# A nanobody against a GDSL-like lipase/acylhydrolase

Our target was a GDSL-like lipase/acylhydrolase from Bacteroidota, possibly a single domain of it: MKYYEVKIDTPSLILFERYLKECKANGINIVFVYTPEYIEGQLFVKNRKQIIDLYTNFSVKYKIPFYDYSKDTMSYQKKYFYNALHLNKTGAELFTTRLTQKLKSIYTTNH

Our starting nanobody, numbered sequentially along its chain, was: QVQLQESGGGLVQAGGSLRLSCAASGNTFILYILGWYRQAPGKEREFVAAINTYGSTYYADSVKGRFTISRDNAKNTVYLQMNSLKPEDTAVYYCASLTFEYWGQGTQVTVSS

Structure prediction before any mutation:
Amino acid sequence: MKYYEVKIDTPSLILFERYLKECKANGINIVFVYTPEYIEGQLFVKNRKQIIDLYTNFSVKYKIPFYDYSKDTMSYQKKYFYNALHLNKTGAELFTTRLTQKLKSIYTTNH
Amino acid sequence: QVQLQESGGGLVQAGGSLRLSCAASGNTFILYILGWYRQAPGKEREFVAAINTYGSTYYADSVKGRFTISRDNAKNTVYLQMNSLKPEDTAVYYCASLTFEYWGQGTQVTVSS
């Protein structure tokens, strides 16, 4: 199996940034979430750093919370994944519960 | 869950240097994108610098070239090296996660002219 590279397209990035600006102008709250991926599978994605850097830049620029779960403790536990990258049902349910709790905390604390 | 504790603040003359430290406690330090924010009296809190989990760094324009952020994952610590300090750098400096969930208590930096 060869390494995988996520394609990053400049016109799509321009539209995405326009979308972020529009959300901020209209008071729409945005949160970035990078979901858990099995740690051994993460070595498979060649340009993960570039992707994380991209979201970090937008997070800083627009004050958007960024939850990077790529190295979460779930990512080190094979039992939550059905292949090298994707959560199984148990992992997805656990992750969704954690994310929902954090989102509730953000909106109740910051309001 | 992470607790953040800043240290290294103090009084310094303009042109001087300080190094701030942010010690994180908890099992998940390496998982957070961490940064520094500051708040001067009567002003809104503003972004200063951030460092992501891959070591890439980000700076506010007002501090570029003067401040350097770094992290030591073995020590669970983020540093802010502040050089060529100006009176307008006077503020309480906070260490925080980019999720904005976790904030330190702050450390005062005062730059006298």

All structures and binding effects here were computed, and none was tested by experiment.

## Candidate 1

The binder bearing Y54V, Y58H, T99V and F100K fell far below the starting design in predicted binding. Originally, its CDR2 tyrosines had lain along the target's helical stretch around K49 to N57, while CDR3's T99 met target Y67 and F100 met target K63 and P65. Afterward, the model could not place the binder reliably. Losing so much aromatic surface may have mattered, but we could not blame any one swap.

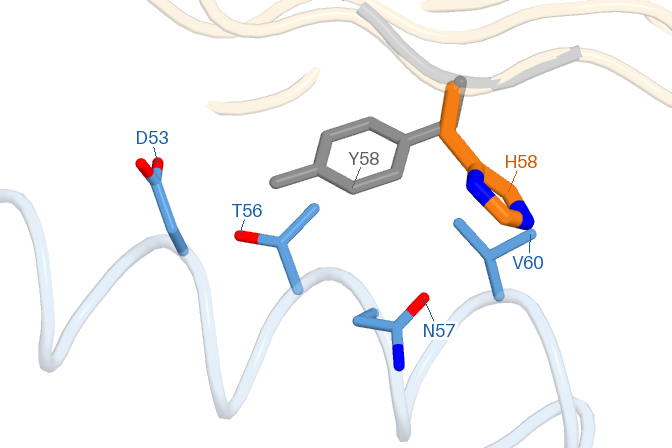
Y58H near target D53, T56, N57 and V60, overlaid on the earlier pose, with the old side chain gray, the new one orange and target residues blue. Only one of the repeated predictions is pictured each time, with dashes for its possible hydrogen bonds; the text counts only contacts that most of the models share.

## Candidate 2

Following Y54G, S56Y, Y58D and T99M, the binder was predicted to bind much less tightly. Its small CDR2 residue S56 had hydrogen-bonded to target K49 and D53, and Y58 had bonded to that aspartate's backbone. No dependable pose emerged for the variant. A bulky ring at 56 could have crowded the site, and an aspartate at 58 could have repelled target D53.

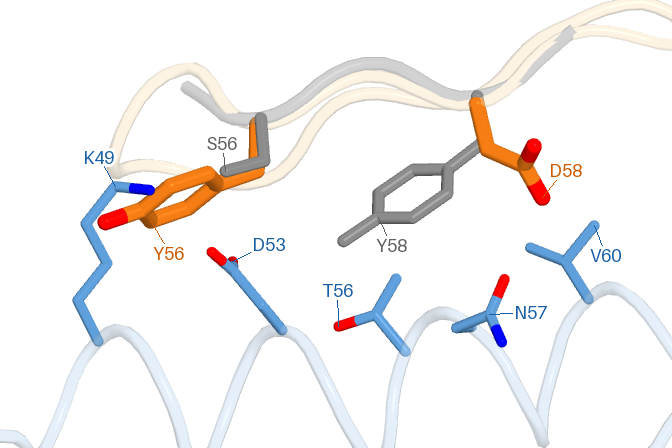
Y58D and S56Y overlaid on the earlier pose, near target K49, D53, T56, N57 and V60.

## Candidate 3

After I30R, T53R, L98V and F100G, the modeled interface was plausibly far less stable. In the binder, CDR1's I30 had made no lasting contact, but CDR2's T53 had hydrogen-bonded to target D68. CDR3's L98 had touched target V60 and paired backbones with target F66, on a strand. You might expect arginine to suit D68, but with the binder's position now uncertain, we saw no trustworthy new contacts.

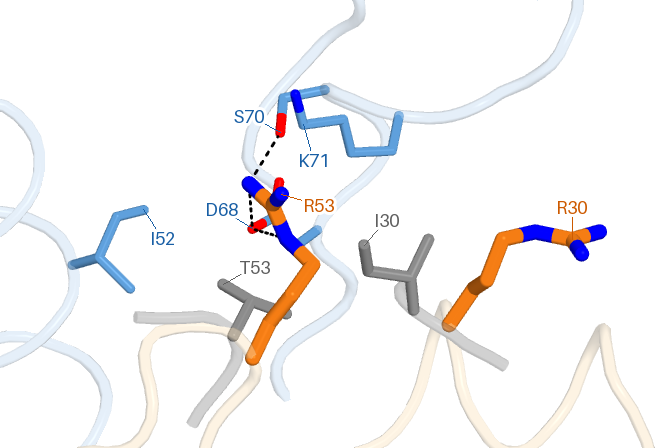
T53R and I30R, with target I52, D68, S70 and K71.

## Candidate 4

For Y58N and L98M, the model expected binding to fall steeply, and it settled on no clear arrangement. Asparagine removed the binder's ring from target T56 and N57, while methionine put a more flexible chain where leucine had met target V60. Either could have loosened the fit.

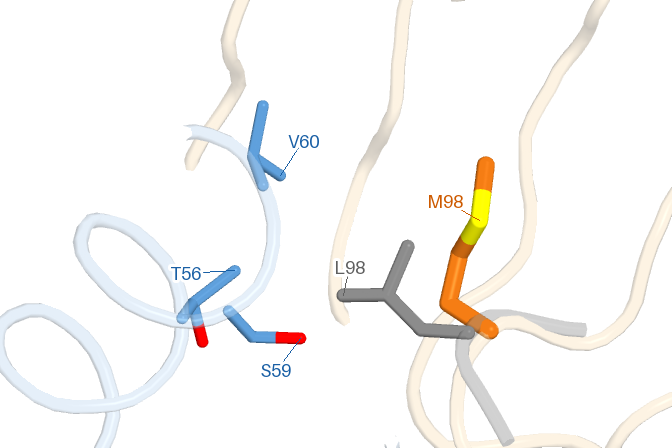
L98M overlaid on the earlier pose, beside target T56, S59 and V60.

## Candidate 5

Next came L31E, I33V, T99I and F100L, and predicted binding went sharply downward. In the binder's CDR1, L31 had rested against target K71 and D72, and I33 against target F66. The new glutamate would have faced both a positive and a negative neighbor, while CDR3 gave up a hydroxyl and a ring. Without a credible pose, the cause stayed open.

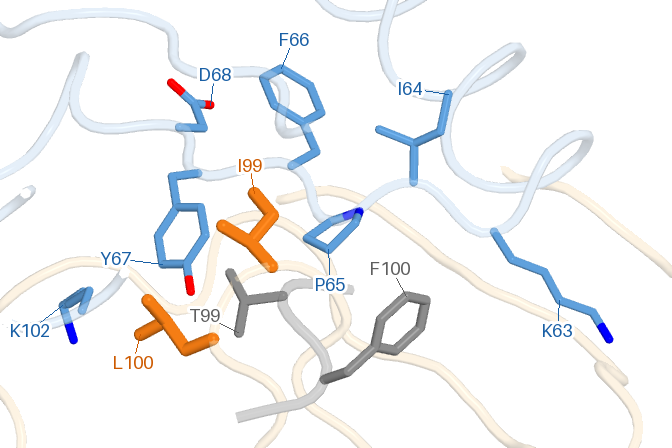
T99I and F100L overlaid on the earlier pose, along target K63 through D68 and K102.

## Candidate 6

The binder bearing Y54G alone greatly underperformed the current lead, still our starting design, in the predictions. Its tyrosine had leaned against target R48, K49 and I52, where a ring can cover the greasy parts of long side chains. Glycine offered no such cover, and the model could no longer position the binder. We inferred that this arrangement relied on the ring, or on a stiffer CDR2.

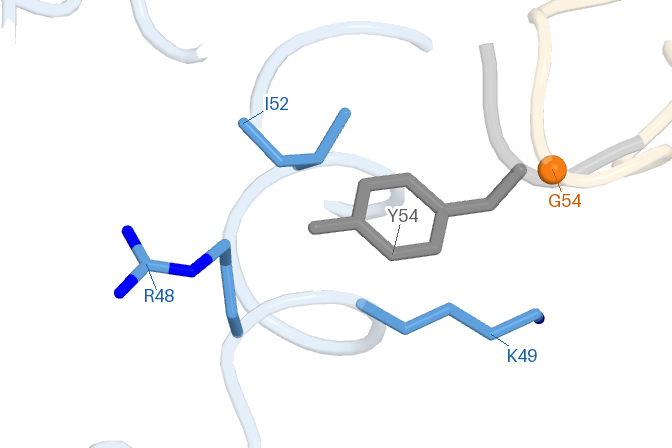
Y54G overlaid on the earlier pose, next to target R48, K49 and I52.

## Candidate 7

Following Y58F, the binder was predicted to bind more tightly, and it became the current lead. Removing the hydroxyl cost the hydrogen bond to target D53's backbone, yet the ring now lay against D53 as well as T56 and N57. Elsewhere, binder T53 gained a backbone hydrogen bond with target K71, and binder E101 lost its snug contact with target K102, though their salt bridge remained. The ring, apparently, was what this helix favored.

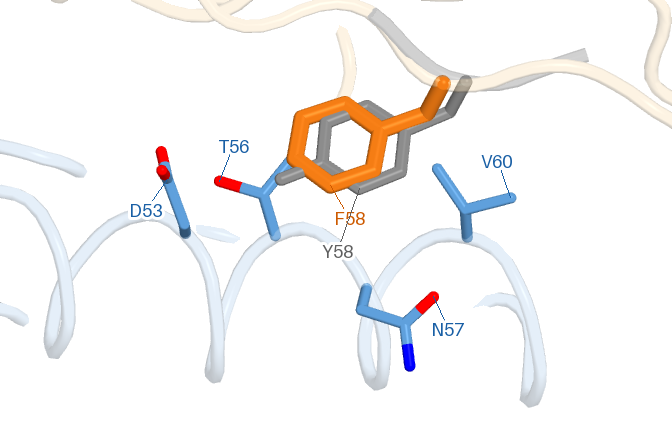
Y58F against target D53, T56, N57 and V60.

## Candidate 8

With Y54G and E101L, the predicted interface looked much less stable than the current lead's. The binder's E101, in CDR3, had touched target Y67 and formed a salt bridge with target K102, which leucine cannot do. The model offered no convincing placement, but since Y54G had already been costly alone, we could not isolate the value of that charge.

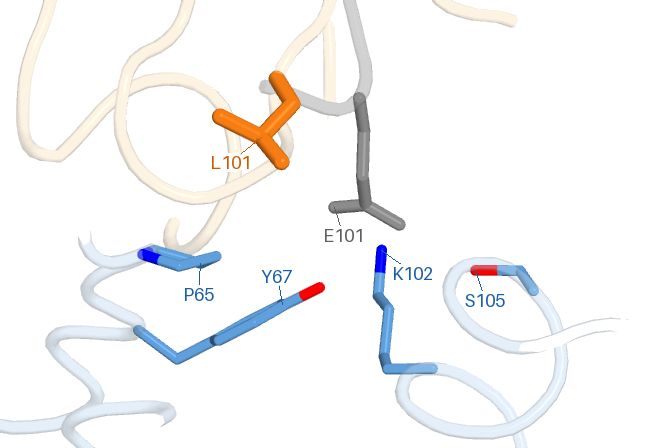
E101L overlaid on the earlier pose, near target P65, Y67, K102 and S105.

## Candidate 9

For T28E, the model expected binding to hold roughly level. Neither threonine nor glutamate at this CDR1 position kept up any contact with the target, so the added charge presumably had no partner. The current lead stayed as it was.

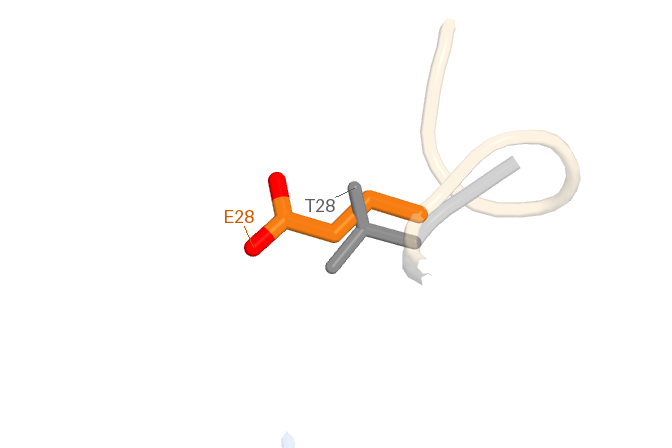
T28E, with no target residue close enough to be drawn.

## Candidate 10

For Y54G, F58Y, L98G and E101L together, the predicted direction was steeply downward. This binder undid the phenylalanine swap and removed the side chains that had met target I52, V60 and K102. Its placement became unreliable, perhaps because CDR2 and CDR3 both lost support with nothing to compensate.

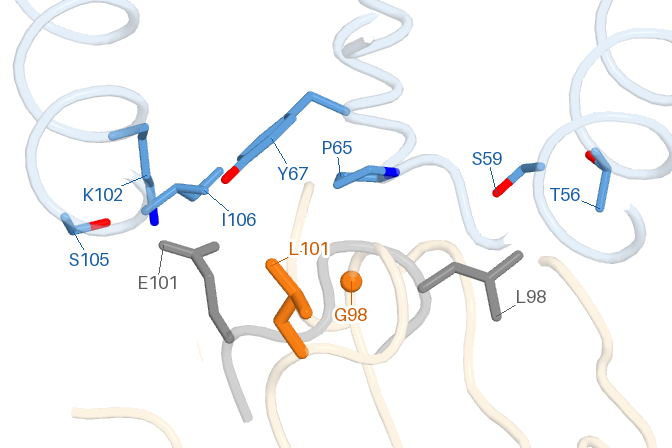
E101L and L98G overlaid on the earlier pose, with target T56, S59, P65, Y67 and K102 among the neighbors.

## Candidate 11

The binder bearing Y54R, F58S, L98R and T99L was predicted to trail the current lead badly. Both CDR2 rings were gone, and the arginines would have landed near the target's positive R48 and K49 and its nonpolar V60. Those were plausible mismatches, but the complex was too uncertain for us to confirm them.

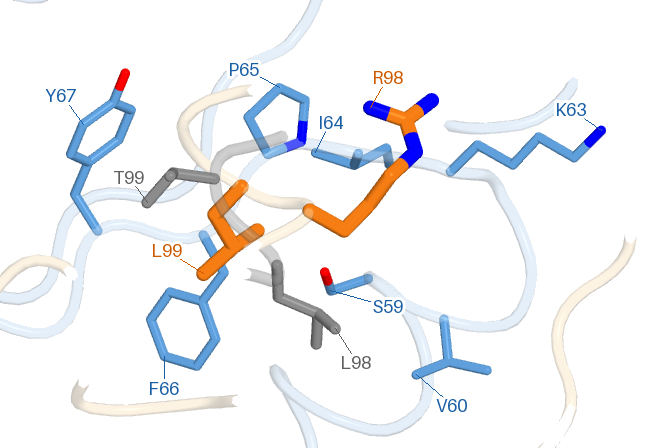
L98R and T99L overlaid on the earlier pose, near target S59, V60 and K63 through Y67.

## Candidate 12

Following L31Y, Y54G, L98T and T99G, the binder was expected to bind more tightly, and all four swaps entered the current lead. Here the pose shifted. Where binder L31 had simply touched target K71 and D72, Y31 paired backbones with target D68, nestled against Y69 and D72, and hydrogen-bonded to D72 and R98.

In CDR3, T98 traded leucine's contacts with target V60 and F66 for a close, hydrogen-bonded fit to S59. G99 left target Y67 and only grazed K63 to P65. Binder Y32 took up Y67, and binder E101 met target P65, which F100 had released.

Notice that G54 had no persistent contact. The new arrangement seemed to make that ring dispensable, although no single swap could claim the gain.

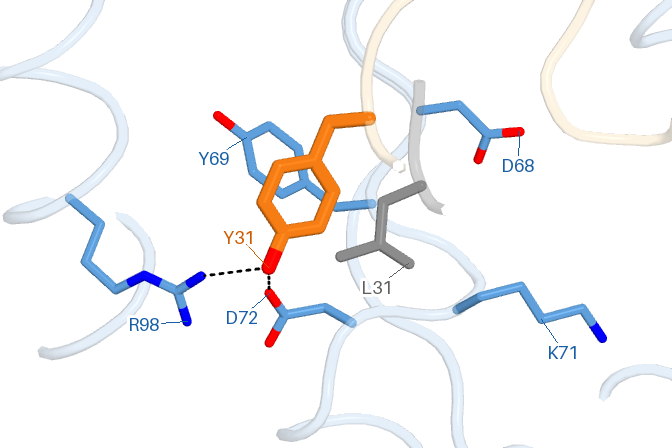
L31Y among target D68, Y69, K71, D72 and R98.

## Candidate 13

After F58Q, the interface was plausibly much less stable in the model. The binder's phenylalanine had spanned target D53, T56 and N57, whereas glutamine reached only N57, hydrogen-bonding to it. Binder T98 also fitted less closely against target S59. A new hydrogen bond apparently could not replace a broad, flat surface on this helix.

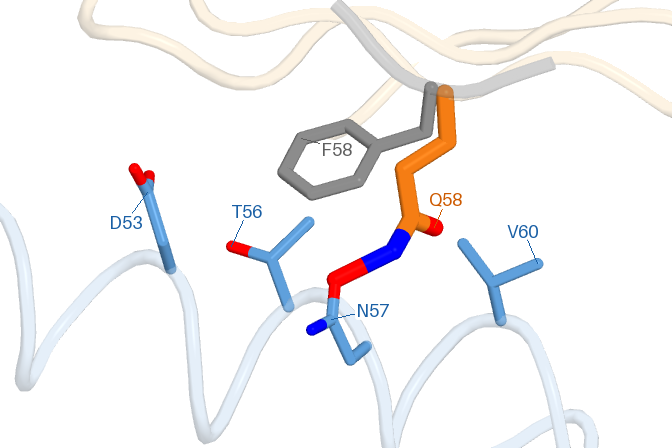
F58Q beside target D53, T56, N57 and V60.

## Candidate 14

For G99P and F100P, the model expected binding to fall, and we kept the current lead. Binder P99 sat against target P65 more firmly than glycine had, but P100 lost phenylalanine's contact with target K63. Binder T98 also let go of target S59, and binder E101 of P65. Consecutive prolines restrict a backbone, so they may have bent CDR3 away from its partners.

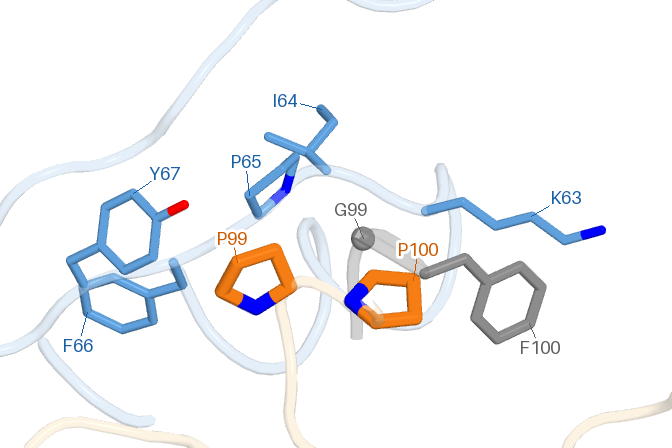
G99P and F100P along target K63 through Y67.

## Candidate 15

With Y31R, Y32G, T53R and G99K, predicted binding moved far downward. The binder gave up Y31's network around target D68 to D72, Y32's contact with target Y67 and hydrogen bond to K102, and T53's hydroxyl at D68. No reliable pose remained. Lost rings and added positive charge near target R98 and K63 were both possible causes.

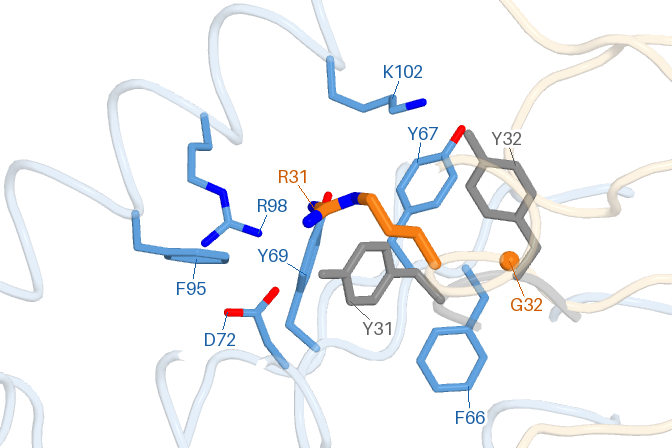
Y31R and Y32G overlaid on the earlier pose, with target Y67, Y69, D72, R98 and K102 among the neighbors.

## Candidate 16

The binder bearing T28E and I33S outperformed the current lead in the predictions, and both swaps were kept. Binder T28 had only brushed target K102, but E28 formed a salt bridge with it. Binder S33 largely withdrew from target T56 and F66, which isoleucine had touched. Meanwhile, binder Y32 lost its hydrogen bond to K102, and binder Y102 settled against target I106. The shifted pose had probably given glutamate the partner it lacked in candidate 9, though we could not separate its contribution from the serine's.

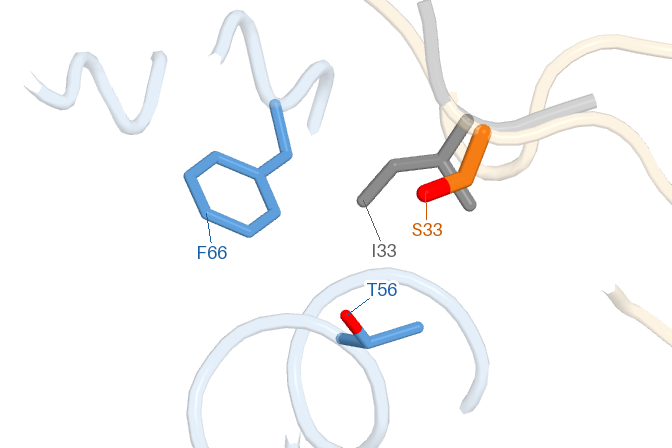
I33S next to target T56 and F66.

## What this target wants from a binder

Our best design carried T28E, L31Y, I33S, Y54G, Y58F, L98T and T99G. Its predicted binding was far better than the starting design's, with moderate confidence in the modeled interface.

Its sequence was: QVQLQESGGGLVQAGGSLRLSCAASGNEFIYYSLGWYRQAPGKEREFVAAINTGGSTFYADSVKGRFTISRDNAKNTVYLQMNSLKPEDTAVYYCASTGFEYWGQGTQVTVSS

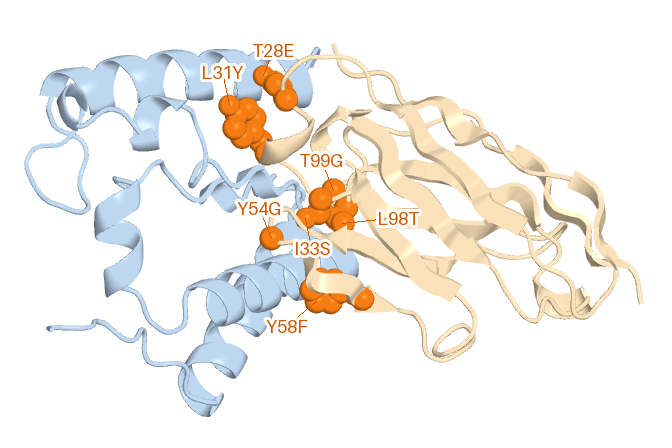
The final complex, with the target pale blue, the binder pale orange and side chains that differ from the start as orange spheres.

So, what did the predictions favor? The clearest preference was phenylalanine at binder position 58, across target D53, T56 and N57. Around it, small polar binder residues supplied hydrogen bonds: N52 to target D53 and T56, S56 to K49 and D53, T53 to D68, and T98 to S59. The binder's framework F47 covered target V60.

Along the target's strand and following loop, the favored design used binder tyrosines, with Y31 at D68, Y69 and D72, and Y32 at Y67. In CDR3, F100 met target K63, and E101 hydrogen-bonded to Y67. At the target's last helix, binder E28 paired with K102, while binder Y102 bonded to that lysine and rested on I106. Most of these preferences came from contacts and combined swaps, so they were less certain.

The predictions argued against a polar replacement for the ring at binder 58, paired prolines at 99 and 100, and stripping Y54 without compensation. Above all, they favored judging each side chain in its pose, where a ring could become dispensable and an idle charge could find a partner.